Engineer: The target is a DUF402 domain-containing protein from Actinomycetes.

Target sequence: MTGTAEGTGSRIRVQKRKWALPGGDGPRLATEWDARVLGTDAFGTWLFCAEGETHRRSDGRPLVVPSDGVQLMPASGWWAAWWWRKEHWIGVDICTPPVLDAAGWSYVDLELDLARLADGTVLLVDEDEFEQAITEYRLPSEVITAARAEAASLRGRLADAAEPVVAAGWQWLQLV

Starting minibinder: PILTDAELKSYGEQMTKSAAKVKANPGDEALEKAVVDYFKGVVDKYGGNPYLKVLAQKMKDDIKAN

Here is the predicted structure of the unmutated complex.
Amino acid sequence: MTGTAEGTGSRIRVQKRKWALPGGDGPRLATEWDARVLGTDAFGTWLFCAEGETHRRSDGRPLVVPSDGVQLMPASGWWAAWWWRKEHWIGVDICTPPVLDAAGWSYVDLELDLARLADGTVLLVDEDEFEQAITEYRLPSEVITAARAEAASLRGRLADAAEPVVAAGWQWLQLV
Amino acid sequence: PILTDAELKSYGEQMTKSAAKVKANPGDEALEKAVVDYFKGVVDKYGGNPYLKVLAQKMKDDIKAN
């Protein structure tokens, strides 16, 4: 058992970006926050945000964190995911693989999400926004293919009651 | 703005009622669009709150299940 509750731990910046419009300067910042680093395991790096904290949106509308949650930055793959304490559900962002550098974690959100609810139901979320993004941003074909493949893979994995990453996230959340 | 648990529950109930109204009027594309757009505005109002996003998607899925 790791992940001691020391009150103050290392914090790291996380930057969620959106794909740039054609001819733009690259991915644009959409949301930014600071998270507490809990630790790392075979699945990747686990971060924590507390209910009531504010995630700063570029449009000036703050997102107030609605529940304690842990976020996985996976070791590989086109996703990042949250385990939310309230209602006991998992939210998955389909995104470019998260990158860690001197500025912290960053990833480009691709508008496609999944949710695994407490009863085990798995939903595909915002598929209409993803289809619109393909056209509006002229997403490269390799990005579209990777996003669709990851969403399909995770839909199957999250529907499996024995999926190991599901239990791992709840175990990390239990430590905080 | 901060979304309370009571407000979240109320929006969930409103979404259930709105889905039922759309399903009771099959083929009314203007009604369906109005309902979907209204709750997209609610989600945007609360900064894309992830609980509201899930509820809105469940509503859209319910509408299309017929």
């Amino acid at each position: 058992m790791t992940g001691t509750a020391e009150g103050t731990g290392s914090r790291i910046r996380v930057q969620k970006r959106k794909w740039a419009l054609p001819g733009g300067d690259g991915p644009r910042l959409a949301t930014e926050w600071d998270a507490r680093v809990l630790g790392t395991d075979a699945f990747g790096t686990w971060l924590f945000c507390a209910e009531g904290e504010t995630h700063r949106r570029s449009d000036g509308r703050p997102l107030v964190v609605p529940s304690d949650g842990v976020q996985l930055m996976p070791a590989s793959g086109w996703w990042a995911a949250w385990w939310w304490r309230k209602e006991h559900w998992i939210g998955v962002d389909i995104c470019t693989p998260p990158v860690l550098d001197a500025a912290g974690w960053s990833y480009v959100d691709l508008e496609l999400d999944l949710a695994r609810l407490a009863d085990g139901t798995v939903l595909l979320v915002d598929e209409d926004e993803f289809e619109q993004a393909i056209t509006e941003y002229r997403l490269p074909s390799e990005v579209i293919t990777a996003a669709r493949a990851e969403a399909a893979s995770l839909r199957g994995r999250l529907a499996d009651a024995a999926e190991p990453v599901v239990a791992a996230g709840w175990q990390w959340l239990q430590l905080v | 703005p901060i979304l309370t648990d009571a407000e979240l529950k109320s929006y969930g109930e409103q979404m259930t009622k709105s889905a039922a109204k759309v399903k009771a009027n099959p083929g009314d594309e203007a009604l369906e669009k109005a309902v979907v757009d209204y709750f997209k505005g609610v989600v945007d109002k609360y900064g894309g709150n992830p609980y509201l996003k899930v509820l809105a998607q469940k509503m859209k899925d319910d509408i299309k299940a017929n």

Analyst: All structures and changes in binding here are computed, and none is confirmed by measurement.

Engineer: What happens to the binder with glutamate in place of Ala20, lysine in place of Ala24 and alanine in place of Tyr51?

Analyst: That variant comes out behind in the prediction. Positions 20 and 24, in helix 1, make no lasting target contact either way. Tyr51, in helix 3, nestles against the target's Pro66, Ser67, Lys86, Glu87 and Trp89, hydrogen-bonding to Trp89 and the Lys86 backbone. Alanine only grazes Trp89, making it the likeliest cause, though it isn't isolated here.

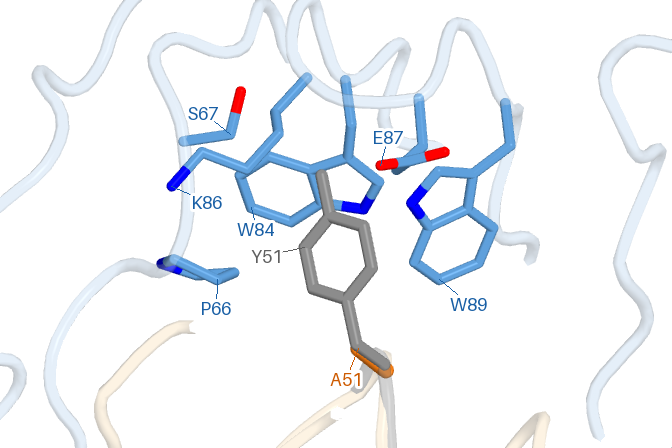
Alanine in place of binder Tyr51 near target Pro66, Lys86 and Trp89, with the old side chain gray, the new orange and target residues blue. These views use one predicted model apiece and draw its polar contacts as dashes; the text counts only contacts that most of the models share.

Engineer: And glutamate in place of Lys45, in helix 2?

Analyst: It comes out ahead in the prediction and becomes the best design so far. Both side chains merely brush the target's Arg61. A negative charge may suit that neighbor, but no new contact explains the gain.

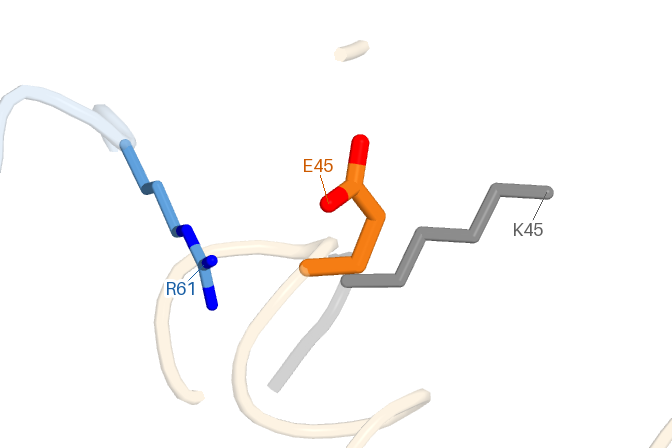
Glutamate in place of binder Lys45, beside target Arg61.

Engineer: Keeping Glu45, what about isoleucine in place of Tyr51?

Analyst: The prediction puts it far behind. Isoleucine reaches the target's Pro66 and Trp89 but loses tyrosine's other contacts, hydrogen bonds included, and binder Pro50 leaves target Trp84. Hydrophobicity alone seems insufficient.

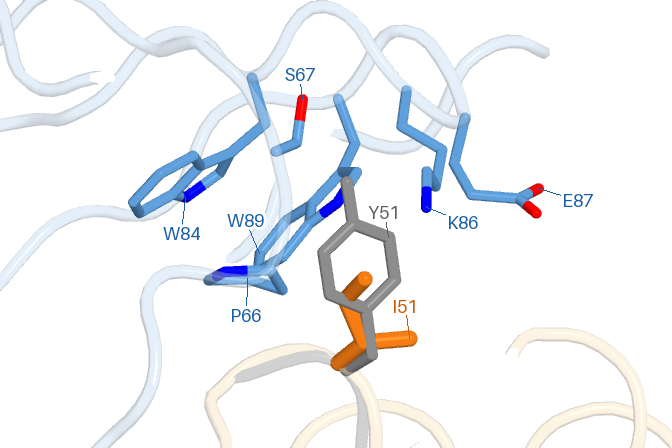
Isoleucine in place of binder Tyr51, near target Pro66, Glu87 and Trp89.

Engineer: Tryptophan in place of Gln57, in helix 3?

Analyst: Far behind in the prediction. Glutamine lies against the target's Leu124 and Val125 and hydrogen-bonds to the Asp126 backbone. Tryptophan rests on target Asp113, Leu123 and Val125 without that bond, and binder Tyr51 loses its hydrogen bond to target Trp89. The bulky ring may fit poorly.

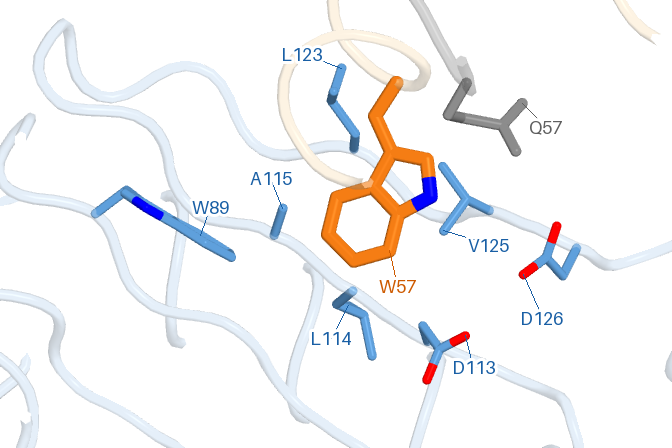
Tryptophan in place of binder Gln57, near target Asp113, Leu123, Val125 and Asp126.

Engineer: How about glutamine in place of Pro1, lysine in place of Tyr46 and glutamate in place of Tyr51?

Analyst: This variant falls far behind in the prediction, with no reliable bound arrangement. The binder's loop residues Pro1 and Tyr46 only skim the target around Pro62, so I suspect the loss of Tyr51, though the replacements can't be separated.

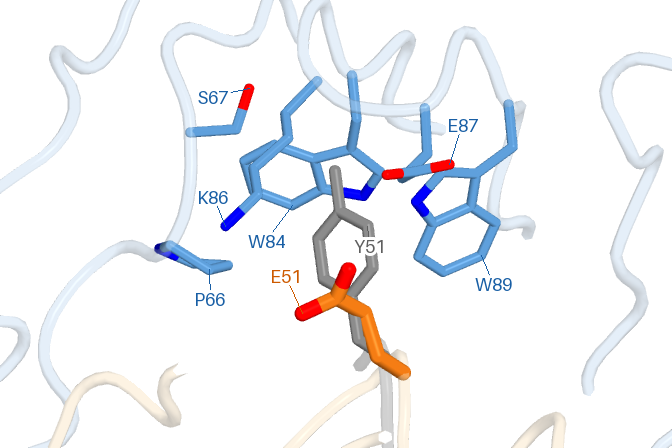
Glutamate in place of binder Tyr51, near target Lys86, Glu87 and Trp89.

Engineer: What does alanine in place of Tyr51 do alone?

Analyst: It lands far behind in the prediction. Only a glancing contact with target Trp89 survives, and binder Pro50 loses target Trp84. A methyl group apparently cannot fill the ring's space.

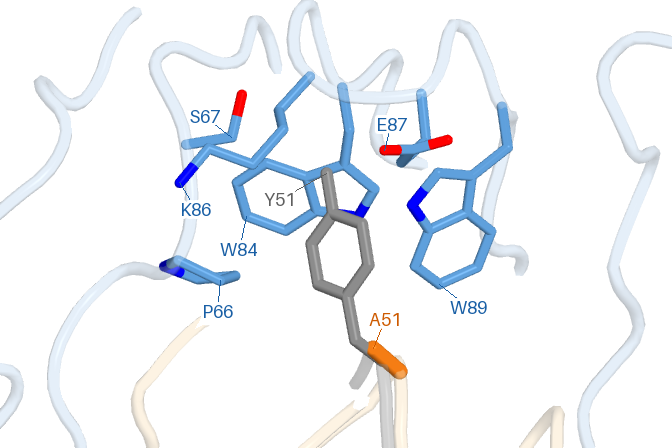
Alanine in place of binder Tyr51, near target Trp84 and Trp89.

Engineer: Glutamine in place of both Lys40 and Tyr46, with isoleucine in place of Tyr51?

Analyst: The prediction leaves it far behind, and its placement on the target is uncertain. Glutamine lacks the charge for the salt bridge from Lys40, in helix 2, to target Glu129, but the isoleucine is already costly alone.

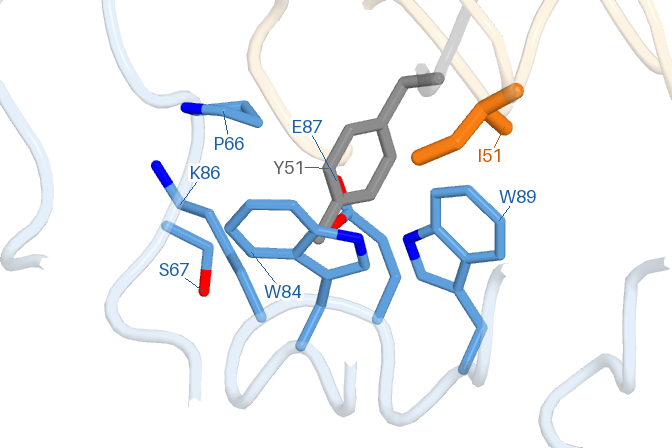
Isoleucine in place of binder Tyr51, with target Pro66, Lys86 and Trp89.

Engineer: And glutamate in place of Gln57?

Analyst: It comes out behind in the prediction. Glutamate keeps only target Val125, and the binder shifts, losing links to target Arg57, Trp84 and Glu129 while gaining Ala115. Glutamine's amide can donate a hydrogen bond to the target's Asp126 backbone; neither replacement keeps that bond, which may explain both results.

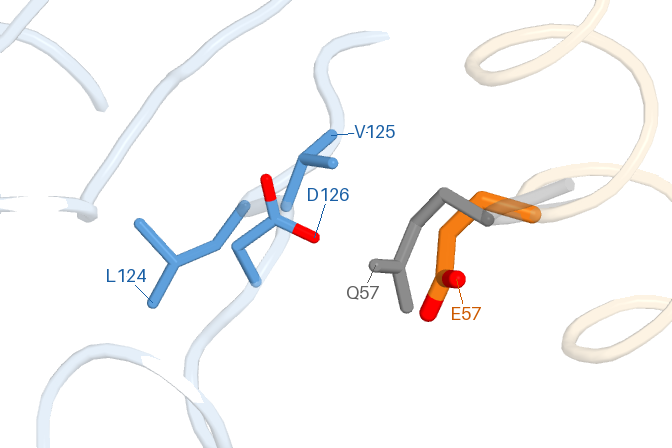
Glutamate in place of binder Gln57, beside target Leu124, Val125 and Asp126.

Engineer: In helix 1, what about leucine in place of Asp5?

Analyst: Behind in the prediction. Aspartate forms a salt bridge with target Lys86, whereas uncharged leucine finds no stable partner. Binder Tyr51 gains target Trp84, but the bridge from binder Lys40 to target Glu129 disappears.

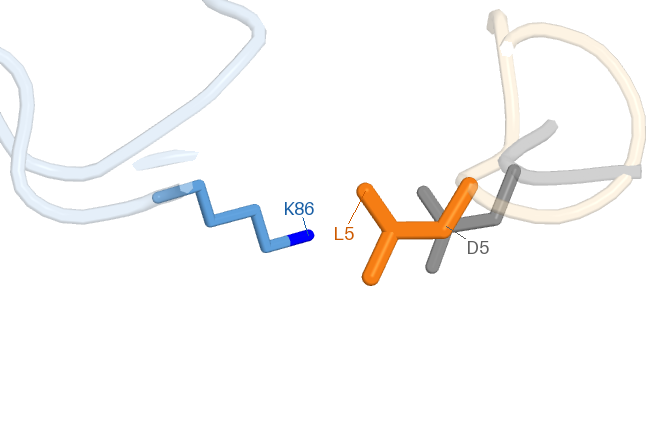
Leucine in place of binder Asp5, near target Lys86.

Engineer: Phenylalanine in place of Asp5?

Analyst: This also trails in the prediction. The ring lies against target Lys86 and Glu87, while contacts elsewhere reshuffle and binder Lys40 again loses its bridge. Packing seems a poor substitute for pairing charges here.

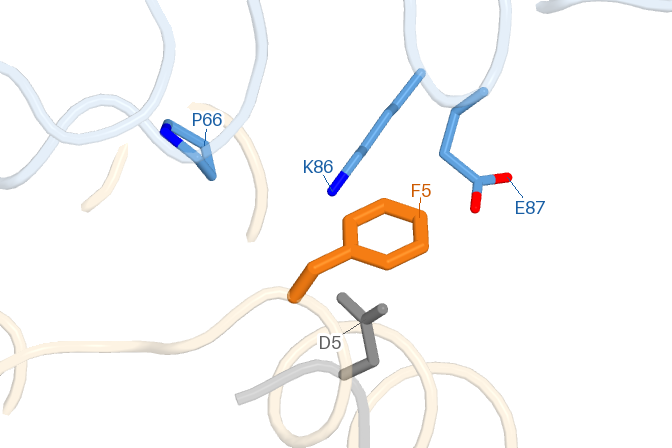
Phenylalanine in place of binder Asp5, near target Lys86 and Glu87.

Engineer: Glutamate in place of Lys17, also in helix 1?

Analyst: The prediction puts it ahead, making it the best design so far. Neither residue has a lasting target contact. Binder Val54 gains target Ala115, while binder Tyr51 loses target Pro66, Ser67 and the Lys86 backbone bond. The contacts don't explain the improvement.

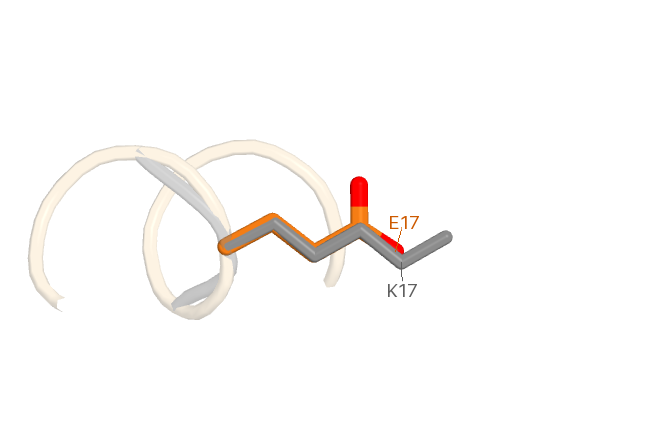
Glutamate in place of binder Lys17, with the old binder laid onto the new pose and no target residue close enough to draw.

Engineer: With Glu17 and Glu45 kept, how does lysine in place of Pro50 fare?

Analyst: It comes out about level in the prediction and isn't kept. Like proline, this helix 3 lysine rests on target Trp89. It adds salt bridges to target Asp93 and Asp113, but approaches the positive Lys16. Binder Ile2 also loses target Val64, and binder Gln57 its backbone bond, so gains and losses may cancel.

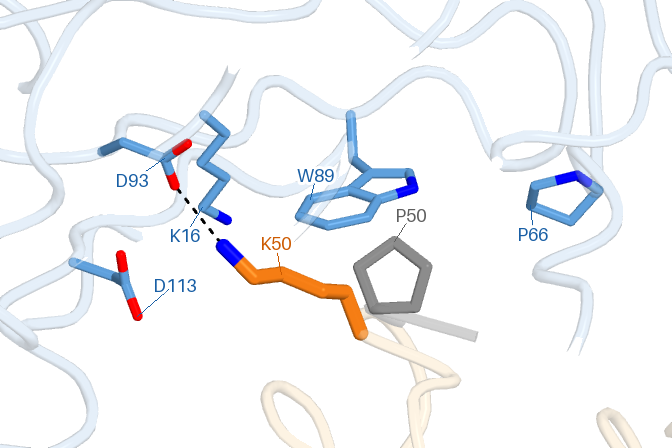
Lysine in place of binder Pro50, among target Lys16, Trp89, Asp93 and Asp113.

Engineer: Phenylalanine in place of Leu8, in helix 1?

Analyst: Roughly even in the prediction, so leucine stays. Leucine hardly reaches target Glu87, and phenylalanine holds no contact. Binder Tyr51 regains target Pro66 and Ser67, but binder Asp5 loses its salt bridge, perhaps an even trade.

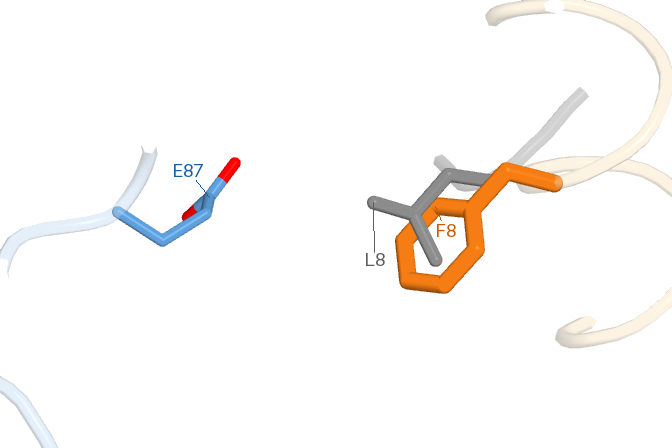
Phenylalanine in place of binder Leu8, near target Glu87.

Engineer: What about phenylalanine in place of both Asp5 and Tyr51, plus arginine in place of Asp61?

Analyst: That comes out far behind in the prediction, and the binder shifts. Binder Phe5 touches target Lys86 without a salt bridge. Binder Phe51, lacking tyrosine's hydroxyl, trades target Glu87 for Pro66 and Trp84 while keeping Trp89. In helix 3, the arginine exchanges a faint contact with target Leu123 for a hydrogen bond to the Val122 backbone. No single replacement can take the blame.

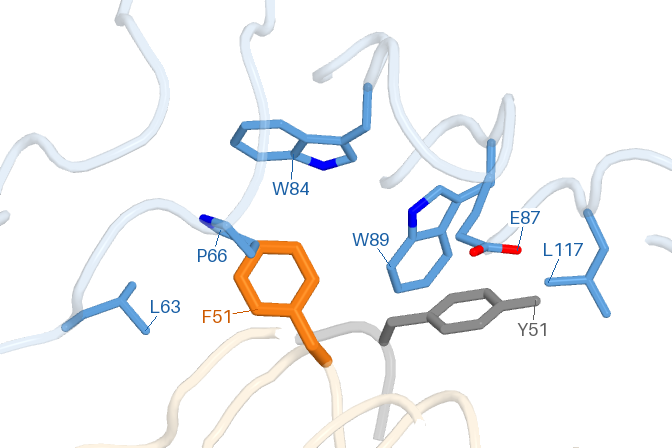
Phenylalanine in place of binder Tyr51, near target Pro66, Trp84, Glu87 and Trp89.

Engineer: Tyrosine in place of Ile2, serine in place of Tyr51 and histidine in place of Lys53?

Analyst: The prediction has it far behind, without a dependable binding position. It replaces the binder's loop contact with target Val64, its ring against Trp89 and its helix 3 salt bridge to Asp126. Any of these could contribute.

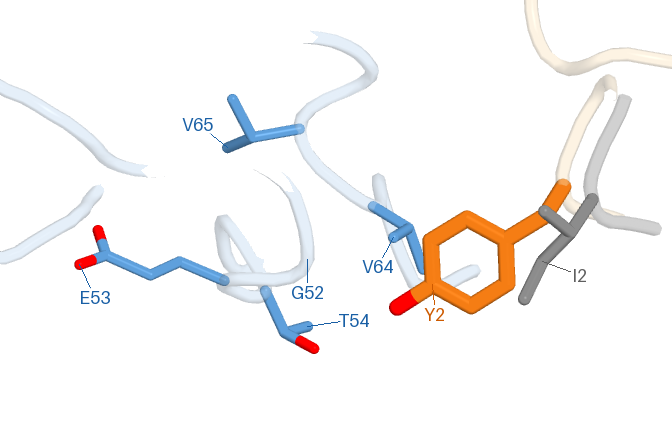
Tyrosine in place of binder Ile2 near target Val64 and Val65, with the variant laid onto the earlier design's pose.

Engineer: And lysine in place of Glu45, glutamate in place of Gly47 and lysine in place of Pro50?

Analyst: This variant comes out ahead in the prediction and is now the best design so far. Position 45 has no lasting contact either way. In the loop, binder Gly47's backbone hydrogen bond to target Arg57 gives way to glutamate's salt bridges with target Arg57 and Arg61. Binder Lys50 keeps target Trp89 and pairs with Asp93, despite nearby Lys16. Binder Lys53 adds a bridge to target Glu129, while binder Gln57 loses its backbone bond. Since Lys50 alone is neutral, Glu47 is a plausible contributor, but it isn't isolated.

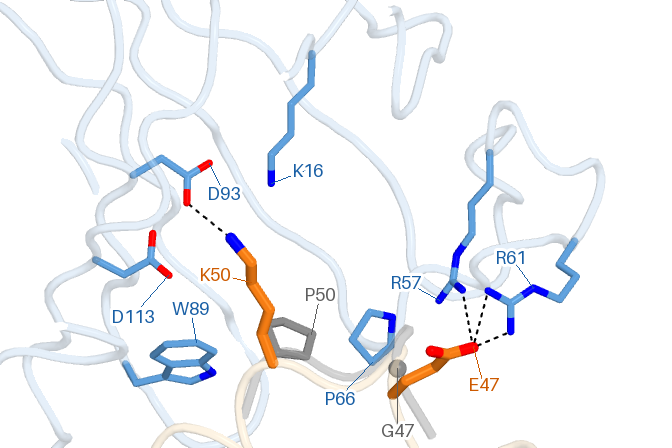
Glutamate in place of binder Gly47 and lysine in place of Pro50, near target Arg57, Arg61, Trp89 and Asp93.

Engineer: On that design, histidine in place of Tyr51?

Analyst: It drops far behind in the prediction. Histidine keeps target Trp89 but swaps Glu87 for Pro66. Despite new contacts elsewhere, binder Lys50 leaves target Trp89, and binder Val54 and Gln57 leave target Leu123. The smaller ring may seat helix 3 less well.

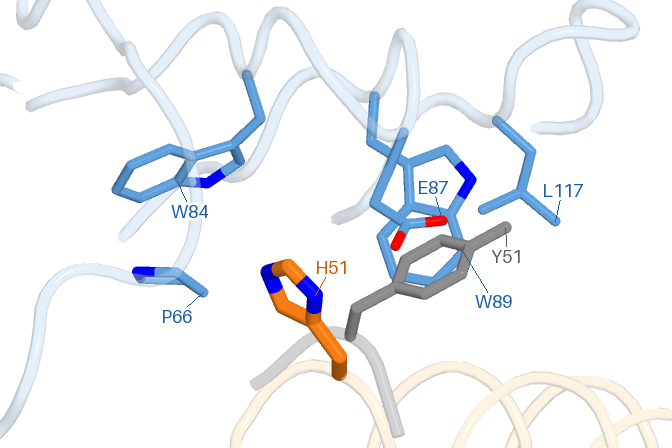
Histidine in place of binder Tyr51, near target Pro66, Glu87 and Trp89.

Engineer: Which design is best overall?

Analyst: The one carrying Glu17, Glu47 and Lys50, with Lys45 restored. It comes out far ahead of the start in the prediction, with a confidently modelled interface.

Final sequence: PILTDAELKSYGEQMTESAAKVKANPGDEALEKAVVDYFKGVVDKYEGNKYLKVLAQKMKDDIKAN

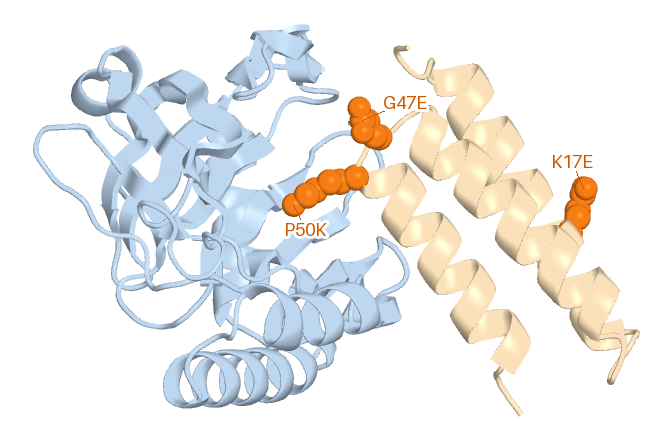
The final complex, with the target pale blue, the binder pale orange and side chains that differ from the start as orange spheres.

Engineer: What does this target want from a binder?

Analyst: The predictions favor an interface carried by helix 3. Binder Tyr51 sits against target Glu87 and Trp89, and hydrophobic Val54 against target Trp89, Ala115 and Leu123. Neutral, polar Gln57 lies along target Leu123 and Val125, with binder Lys58 against target Leu117.

Around that core, they favor complementary charges: binder Asp5 for target Lys86, binder Glu47 for target Arg57 and Arg61, binder Lys50 for target Asp93, and binder Lys53 for target Asp126 and Glu129. Glutamate at binder position 17 helps for unclear reasons.

They argue against hydrophobic replacements at binder position 5, tryptophan or glutamate at 57, and above all replacing Tyr51, since every variant without it comes out behind.